# Designing a minibinder against Cerberus

The target is the CTCK domain of Cerberus from Xenopus laevis.

Target sequence: CKTLPFTQNIVHENCDRMVIQNNLCFGKCISLHVPNQQDRRNTCSHCLPSKFTLNHLTLNCTGSKNVVKVVMMVEECTCEAHKSN

Starting binder sequence: DRKMLERFIDMLDEMAEELKKIQGSDSKKAKKAKRRYKKTALRILRIVRAKKFSKSDLRLAKIAEFKAKQLLNALGVDVD

Co-folded model of the target and the binder:
Amino acid sequence: CKTLPFTQNIVHENCDRMVIQNNLCFGKCISLHVPNQQDRRNTCSHCLPSKFTLNHLTLNCTGSKNVVKVVMMVEECTCEAHKSN
Amino acid sequence: DRKMLERFIDMLDEMAEELKKIQGSDSKKAKKAKRRYKKTALRILRIVRAKKFSKSDLRLAKIAEFKAKQLLNALGVDVD
């Protein structure tokens, strides 16, 4: 489970483009559960953000209007296990 | 539907892994691969957004949607 840094373009019609640096989460997560049990197979975990902030970006738009976009800024990723029932 | 969603998530994670390997490349091969990843991620996003899922599958559907959006943003496609 890893982060991939990338450049993100925030676009809105009639507004200046805003460029930010962000991360995405990807990669395999190893199951810690015994996979051969026939009663359930719901032990998959997924690589997801474990630490992030919500960034409120104000875009400069034509006229006197400002558009605010909320973007999740991913800081850390971890495997989030799905609980078995 | 669970098998479908798990497959989508696996595909998205695989494409992100491959994108990491080619992210800095401008070769014809890299551009073609990135275009293929865009098309696949858009298709996954459309399917996940259009389909009604049972309550037990909603978490996987949200994960697939989130990963598709993040991959598209990394490929230069602005999606909300």

All structures and outcomes here are model predictions, untested by experiment.

## 1. K20Y and R59L

Q: Binder K20, in helix 1, rests against target L4 and F26, and binder R59, in helix 3, against target H82. Do K20Y and R59L strengthen binding?

A: No, predicted binding stays about the same. Both new side chains keep those partners, suggesting that neither contact needs a positive charge. The starting sequence remains the working design.

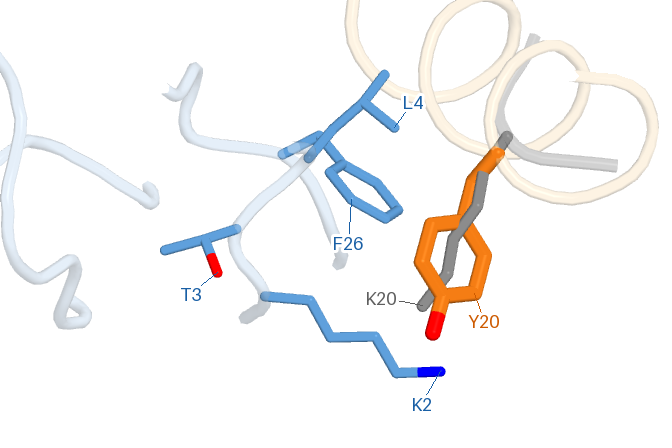
K20Y beside target K2, T3, L4 and F26, with the old side chain gray, the new one orange and target residues blue. In every panel, a dashed line is a polar contact in that particular model; the text goes by what most predictions agree on, which may be fewer bonds.

## 2. K20Y and K67W

Q: Binder K67, in helix 3, hydrogen-bonds to the target backbone at C25 and C47. How would K67W, together with K20Y, change the interaction?

A: It is predicted to weaken it greatly. Binder W67 meets target F26 and still bonds to C47, but no longer to C25. Since K20Y is tolerated in mutant 1, the likelier problem is a bulky ring in a site suited to hydrogen bonding.

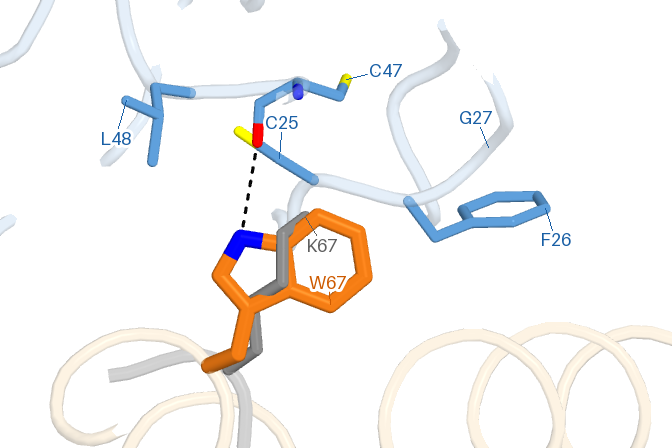
K67W near target C25, F26 and C47.

## 3. E6I and L60N

Q: Binder E6, in helix 1, grazes target C44 and H46, while binder L60, in helix 3, leans on H46. With E6I and L60N, should we expect improvement?

A: No, expect no meaningful change. Binder I6 settles against target C44, and binder N60 exchanges its H46 contact for a hydrogen bond to target H82, apparently an even trade.

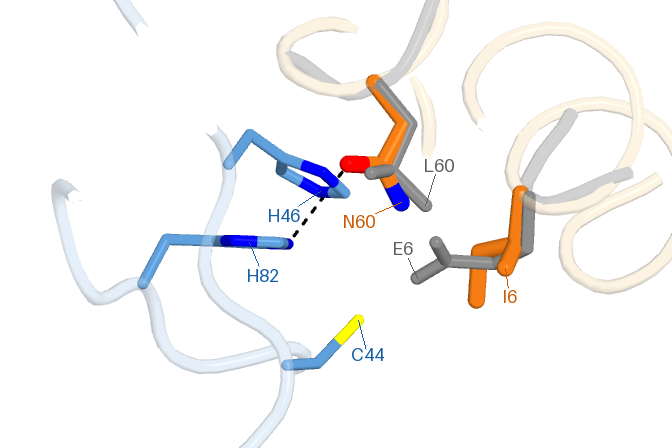
L60N and E6I around target C44, H46 and H82.

## 4. E6T, I9T, E17W and A74M

Q: In binder helix 1, E6 skims target C44 and H46, I9 touches H46, and E17 touches F26. Binder A74, in helix 3, meets target F6. What do E6T, I9T, E17W and A74M do to complex formation?

A: It is predicted to be strongly disfavoured. Binder W17 keeps target F26 and M74 adds target L24, but the threonines make little contact. The binder shifts, and its A16 and L19 lose target F26 and L4. Helix 1 may be poorly seated, though no single replacement can be blamed.

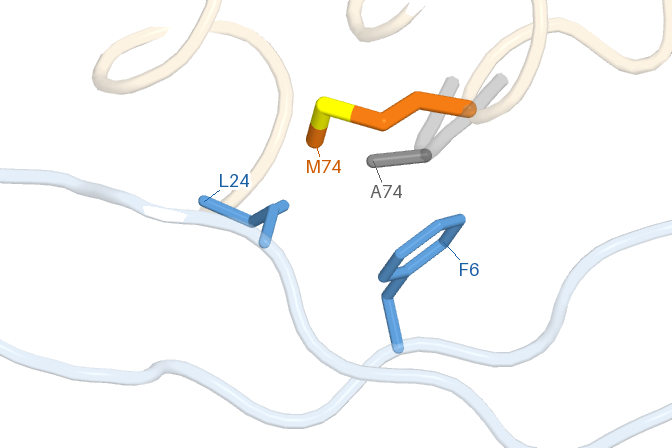
A74M beside target F6 and L24.

## 5. D13E and Q23K

Q: Binder D13, in helix 1, brushes target C25, F26 and G27, and binder loop residue Q23 bonds to the backbone of target P5. Do D13E and Q23K leave affinity intact?

A: No, predicted affinity drops sharply. Binder K23 keeps the backbone bond and E13 bonds to target H46, but binder A16, E17 and L19 lose their hold on target F26 and L4. New hydrogen bonds seem not to repay lost nonpolar contact.

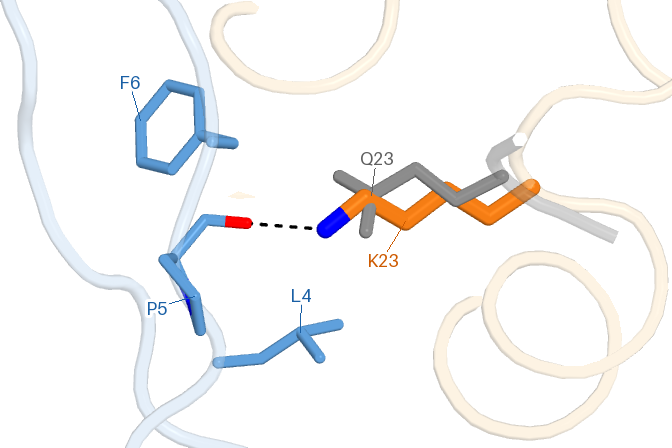
Q23K near target L4, P5 and F6.

## 6. K62R and N73H

Q: In binder helix 3, K62 has no lasting partner on the target, while N73 lies against target F6 and Q8. Do K62R and N73H strengthen binding?

A: Yes, predicted binding strengthens, and this mutant becomes the working design. Binder H73 keeps both partners and adds a hydrogen bond to target Q8, while R62 stays unengaged. A polar ring plausibly suits this aromatic and amide pair, although the replacements are not tested separately.

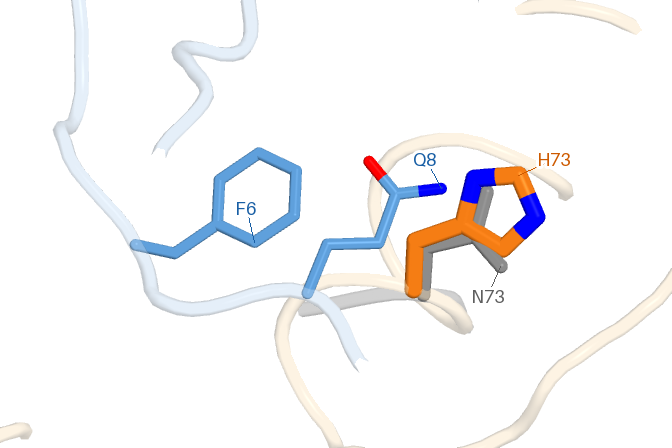
N73H beside target F6 and Q8.

## 7. E14D and K20E

Q: In binder helix 1, E14 makes no stable target contact, and K20 lies across target L4 and F26. How would E14D and K20E change the interaction?

A: They are predicted to strengthen it slightly, and both join the working design. Binder D14 stays free, while E20 retains the packing and forms a salt bridge with target K2. Matching that positive charge may explain the gain.

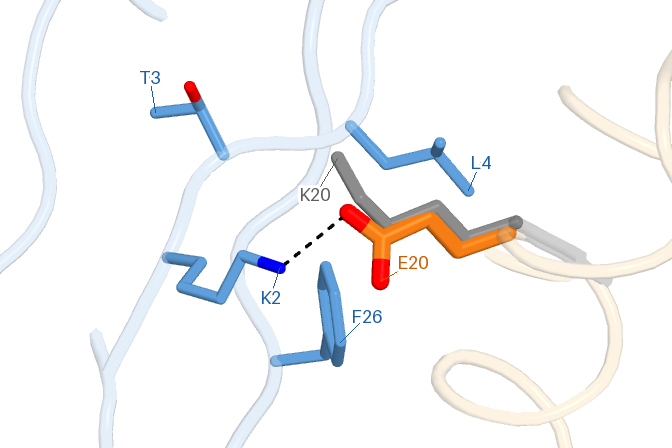
K20E near target K2, L4 and F26.

## 8. K38V and S54A

Q: Binder K38, in helix 2, and S54, in a loop, sit off the interface. If we introduce K38V and S54A, should the binder improve?

A: No, expect little difference. Neither new residue engages the target, and contacts gained and lost elsewhere seem to cancel.

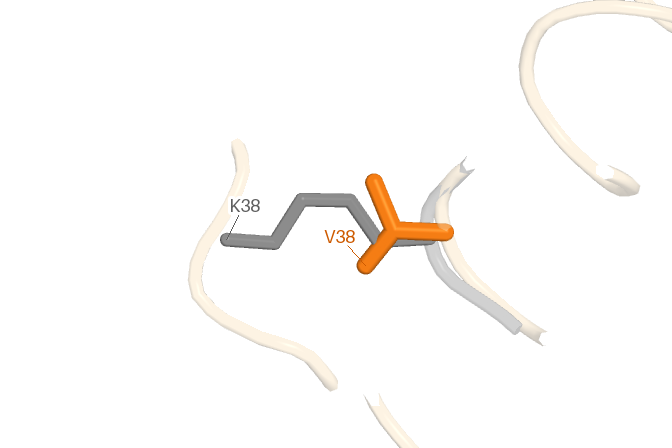
K38V, with no target residue close enough to draw.

## 9. G24H and K38V

Q: Binder loop residue G24, like K38, has no regular contact with the target. Can you predict the effect of G24H and K38V on complex formation?

A: It is predicted to be essentially unaffected, probably because both positions remain outside the interface.

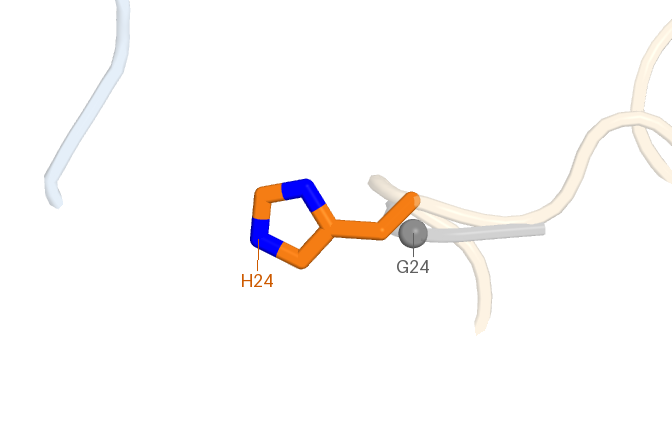
G24H, with no target residue near enough to show.

## 10. E6R, E17K, S25K and K67H

Q: Binder E6 now bonds to target H46, E17 touches target F26, loop residue S25 is free, and K67 bonds to the backbone of target C25 and C47. Do E6R, E17K, S25K and K67H leave affinity intact?

A: Yes, predicted affinity is about the same. Binder H67 preserves the backbone bonding that tryptophan partly loses, which may explain its tolerance. Binder R6 loses the H46 bond, K25 stays free, and K17 nears the like-charged target K28. A salt bridge from binder D13 to K28 may compensate.

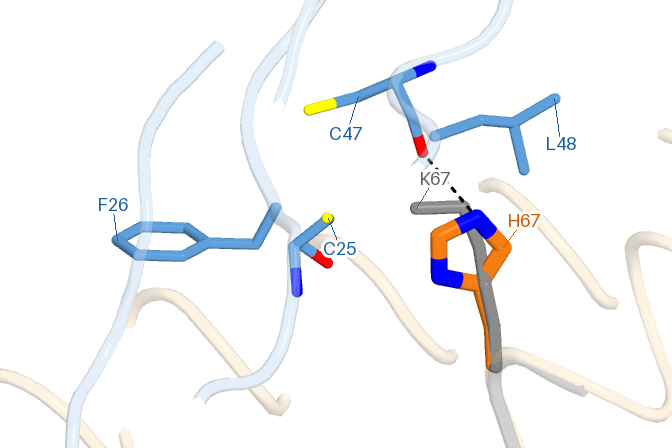
K67H among target C25, F26, C47 and L48.

## 11. E17L and D80K

Q: Binder E17 rests on target F26, and the binder's terminal D80 just reaches target K69. Do E17L and D80K strengthen binding?

A: No, predicted binding gets slightly weaker. Binder L17 still touches target F26, but K80 finds no partner, and binder D78 loses a salt bridge to target K69. Removing acidic residues may be unhelpful near the target's lysines.

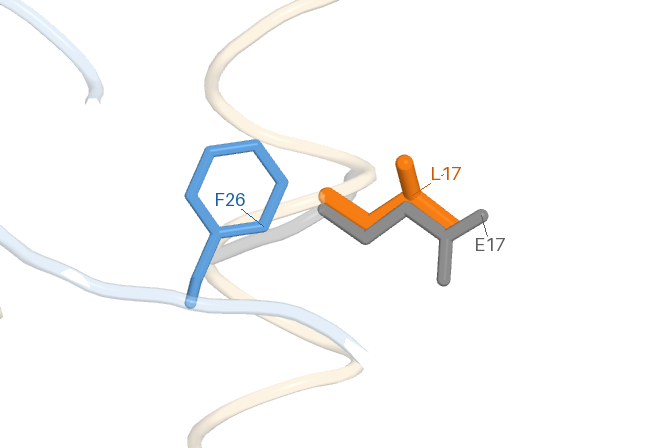
E17L beside target F26.

## 12. I9A and H73Y

Q: Binder I9 contacts target H46, and binder H73 touches target F6 and Q8, hydrogen-bonding to the latter. How would I9A and H73Y change the interaction?

A: They are predicted to weaken it. Binder A9 hardly reaches target H46, and Y73 keeps its packing without the hydrogen bond. Lost bulk at position 9 is a plausible cause, but this mutant cannot separate the two effects.

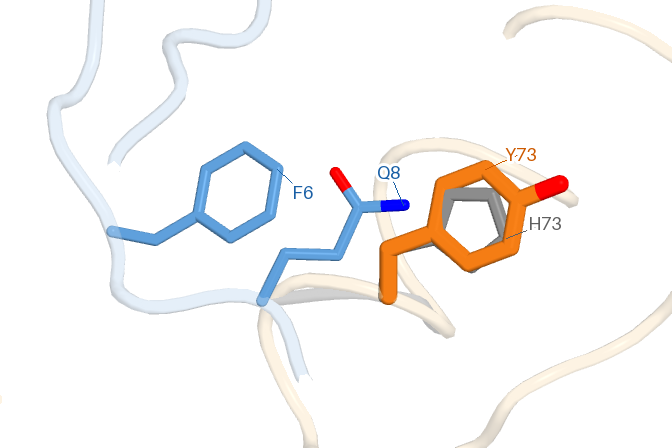
H73Y beside target F6 and Q8.

## 13. E20V, S56Q, R59V and I63V

Q: Binder E20 pairs with target K2. In binder helix 3, S56 is free, R59 now touches target K83, and I63 meets target H46 and L48. Should we expect improvement from E20V, S56Q, R59V and I63V?

A: No, expect a decline. Binder V20 keeps target L4 and F26 but cannot form the salt bridge, and binder A16 and E17 slip off F26. Binder Q56 grazes target N85, V59 meets target H82, and V63 keeps its partners. The helix 1 losses may be responsible, though no replacement is isolated.

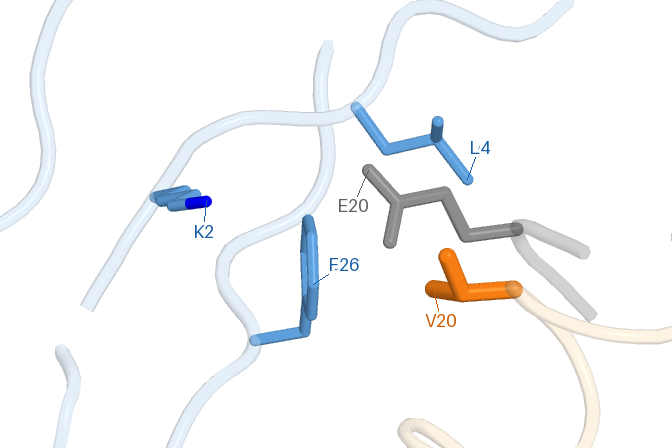
E20V near target K2, L4 and F26.

## 14. G24H, K31R, Y37D and K39R

Q: Binder G24 and helix 2 residues K31, Y37 and K39 all lack persistent target contacts. What do G24H, K31R, Y37D and K39R do to complex formation?

A: It is predicted to be slightly favoured, and all four enter the working design. None engages the target, so the contacts do not explain the gain.

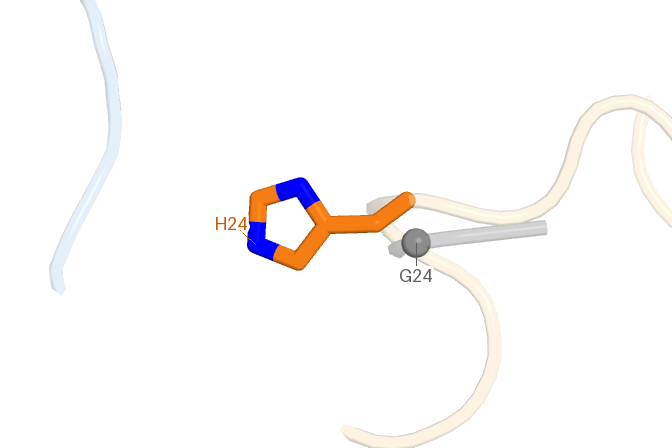
G24H, with no target residue within drawing range.

## 15. D10E, D14K, D26K and H73Y

Q: In the working design, helix 1 residues D10 and D14 form salt bridges with target K28, loop residue D26 is free, and H73 bonds to target Q8. Do D10E, D14K, D26K and H73Y leave affinity intact?

A: Yes, predicted affinity holds, and the working design stays unchanged. Binder E10, K14 and K26 have no target partners, and Y73 keeps only its packing. The lost polar contacts may be dispensable, or offset by binder R2 reaching target R40 and R41.

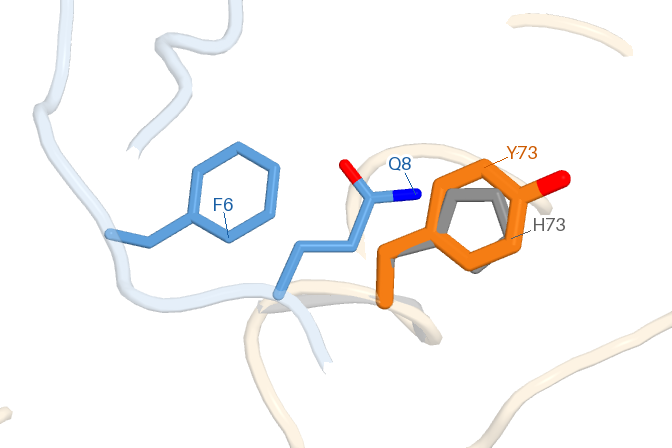
H73Y next to target F6 and Q8.

## What this target wants

The best design carries E14D, K20E, G24H, K31R, Y37D, K39R, K62R and N73H. It is predicted to bind far better than the start, with a confidently modelled interface.

Final binder sequence: DRKMLERFIDMLDDMAEELEKIQHSDSKKARKAKRRDKRTALRILRIVRAKKFSKSDLRLARIAEFKAKQLLHALGVDVD

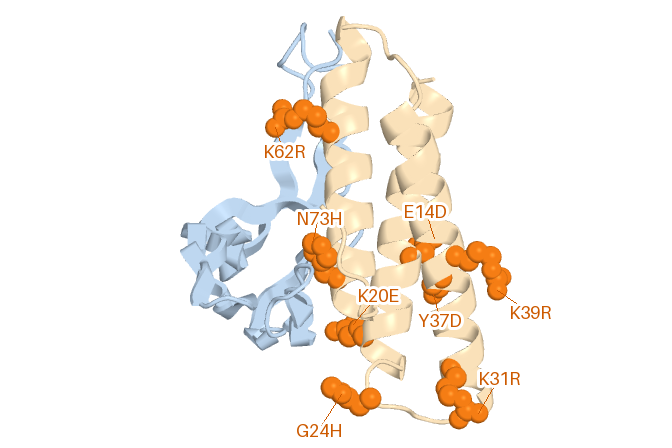
The final complex, with the target pale blue, the binder pale orange and side chains that differ from the start as orange spheres.

The predictions favour an interface carried by helices 1 and 3. In helix 1, binder A16, E17 and L19 cover target F26 and L4, and a glutamate at position 20 shares that patch while pairing with target K2. A sizeable nonpolar residue seems preferable at binder position 9, against target H46, since both mutants that shrink it fare worse, albeit alongside other replacements.

In helix 3, the favoured design keeps hydrophobic I63 against target H46 and L48, F66 against target P49 and M72, and small A74 against target F6. Position 67 suits a donor to the target backbone at C25 and C47, either lysine or histidine. Histidine at 73 fits target F6 and Q8, although its hydrogen bond may be optional. Polar binder residues Q23, Q70 and D78 also bond to the target backbone.

The predictions argue against tryptophan at binder position 67 and, above all, against combinations that loosen helix 1 from target L4 and F26, a loss that accompanies every large decline.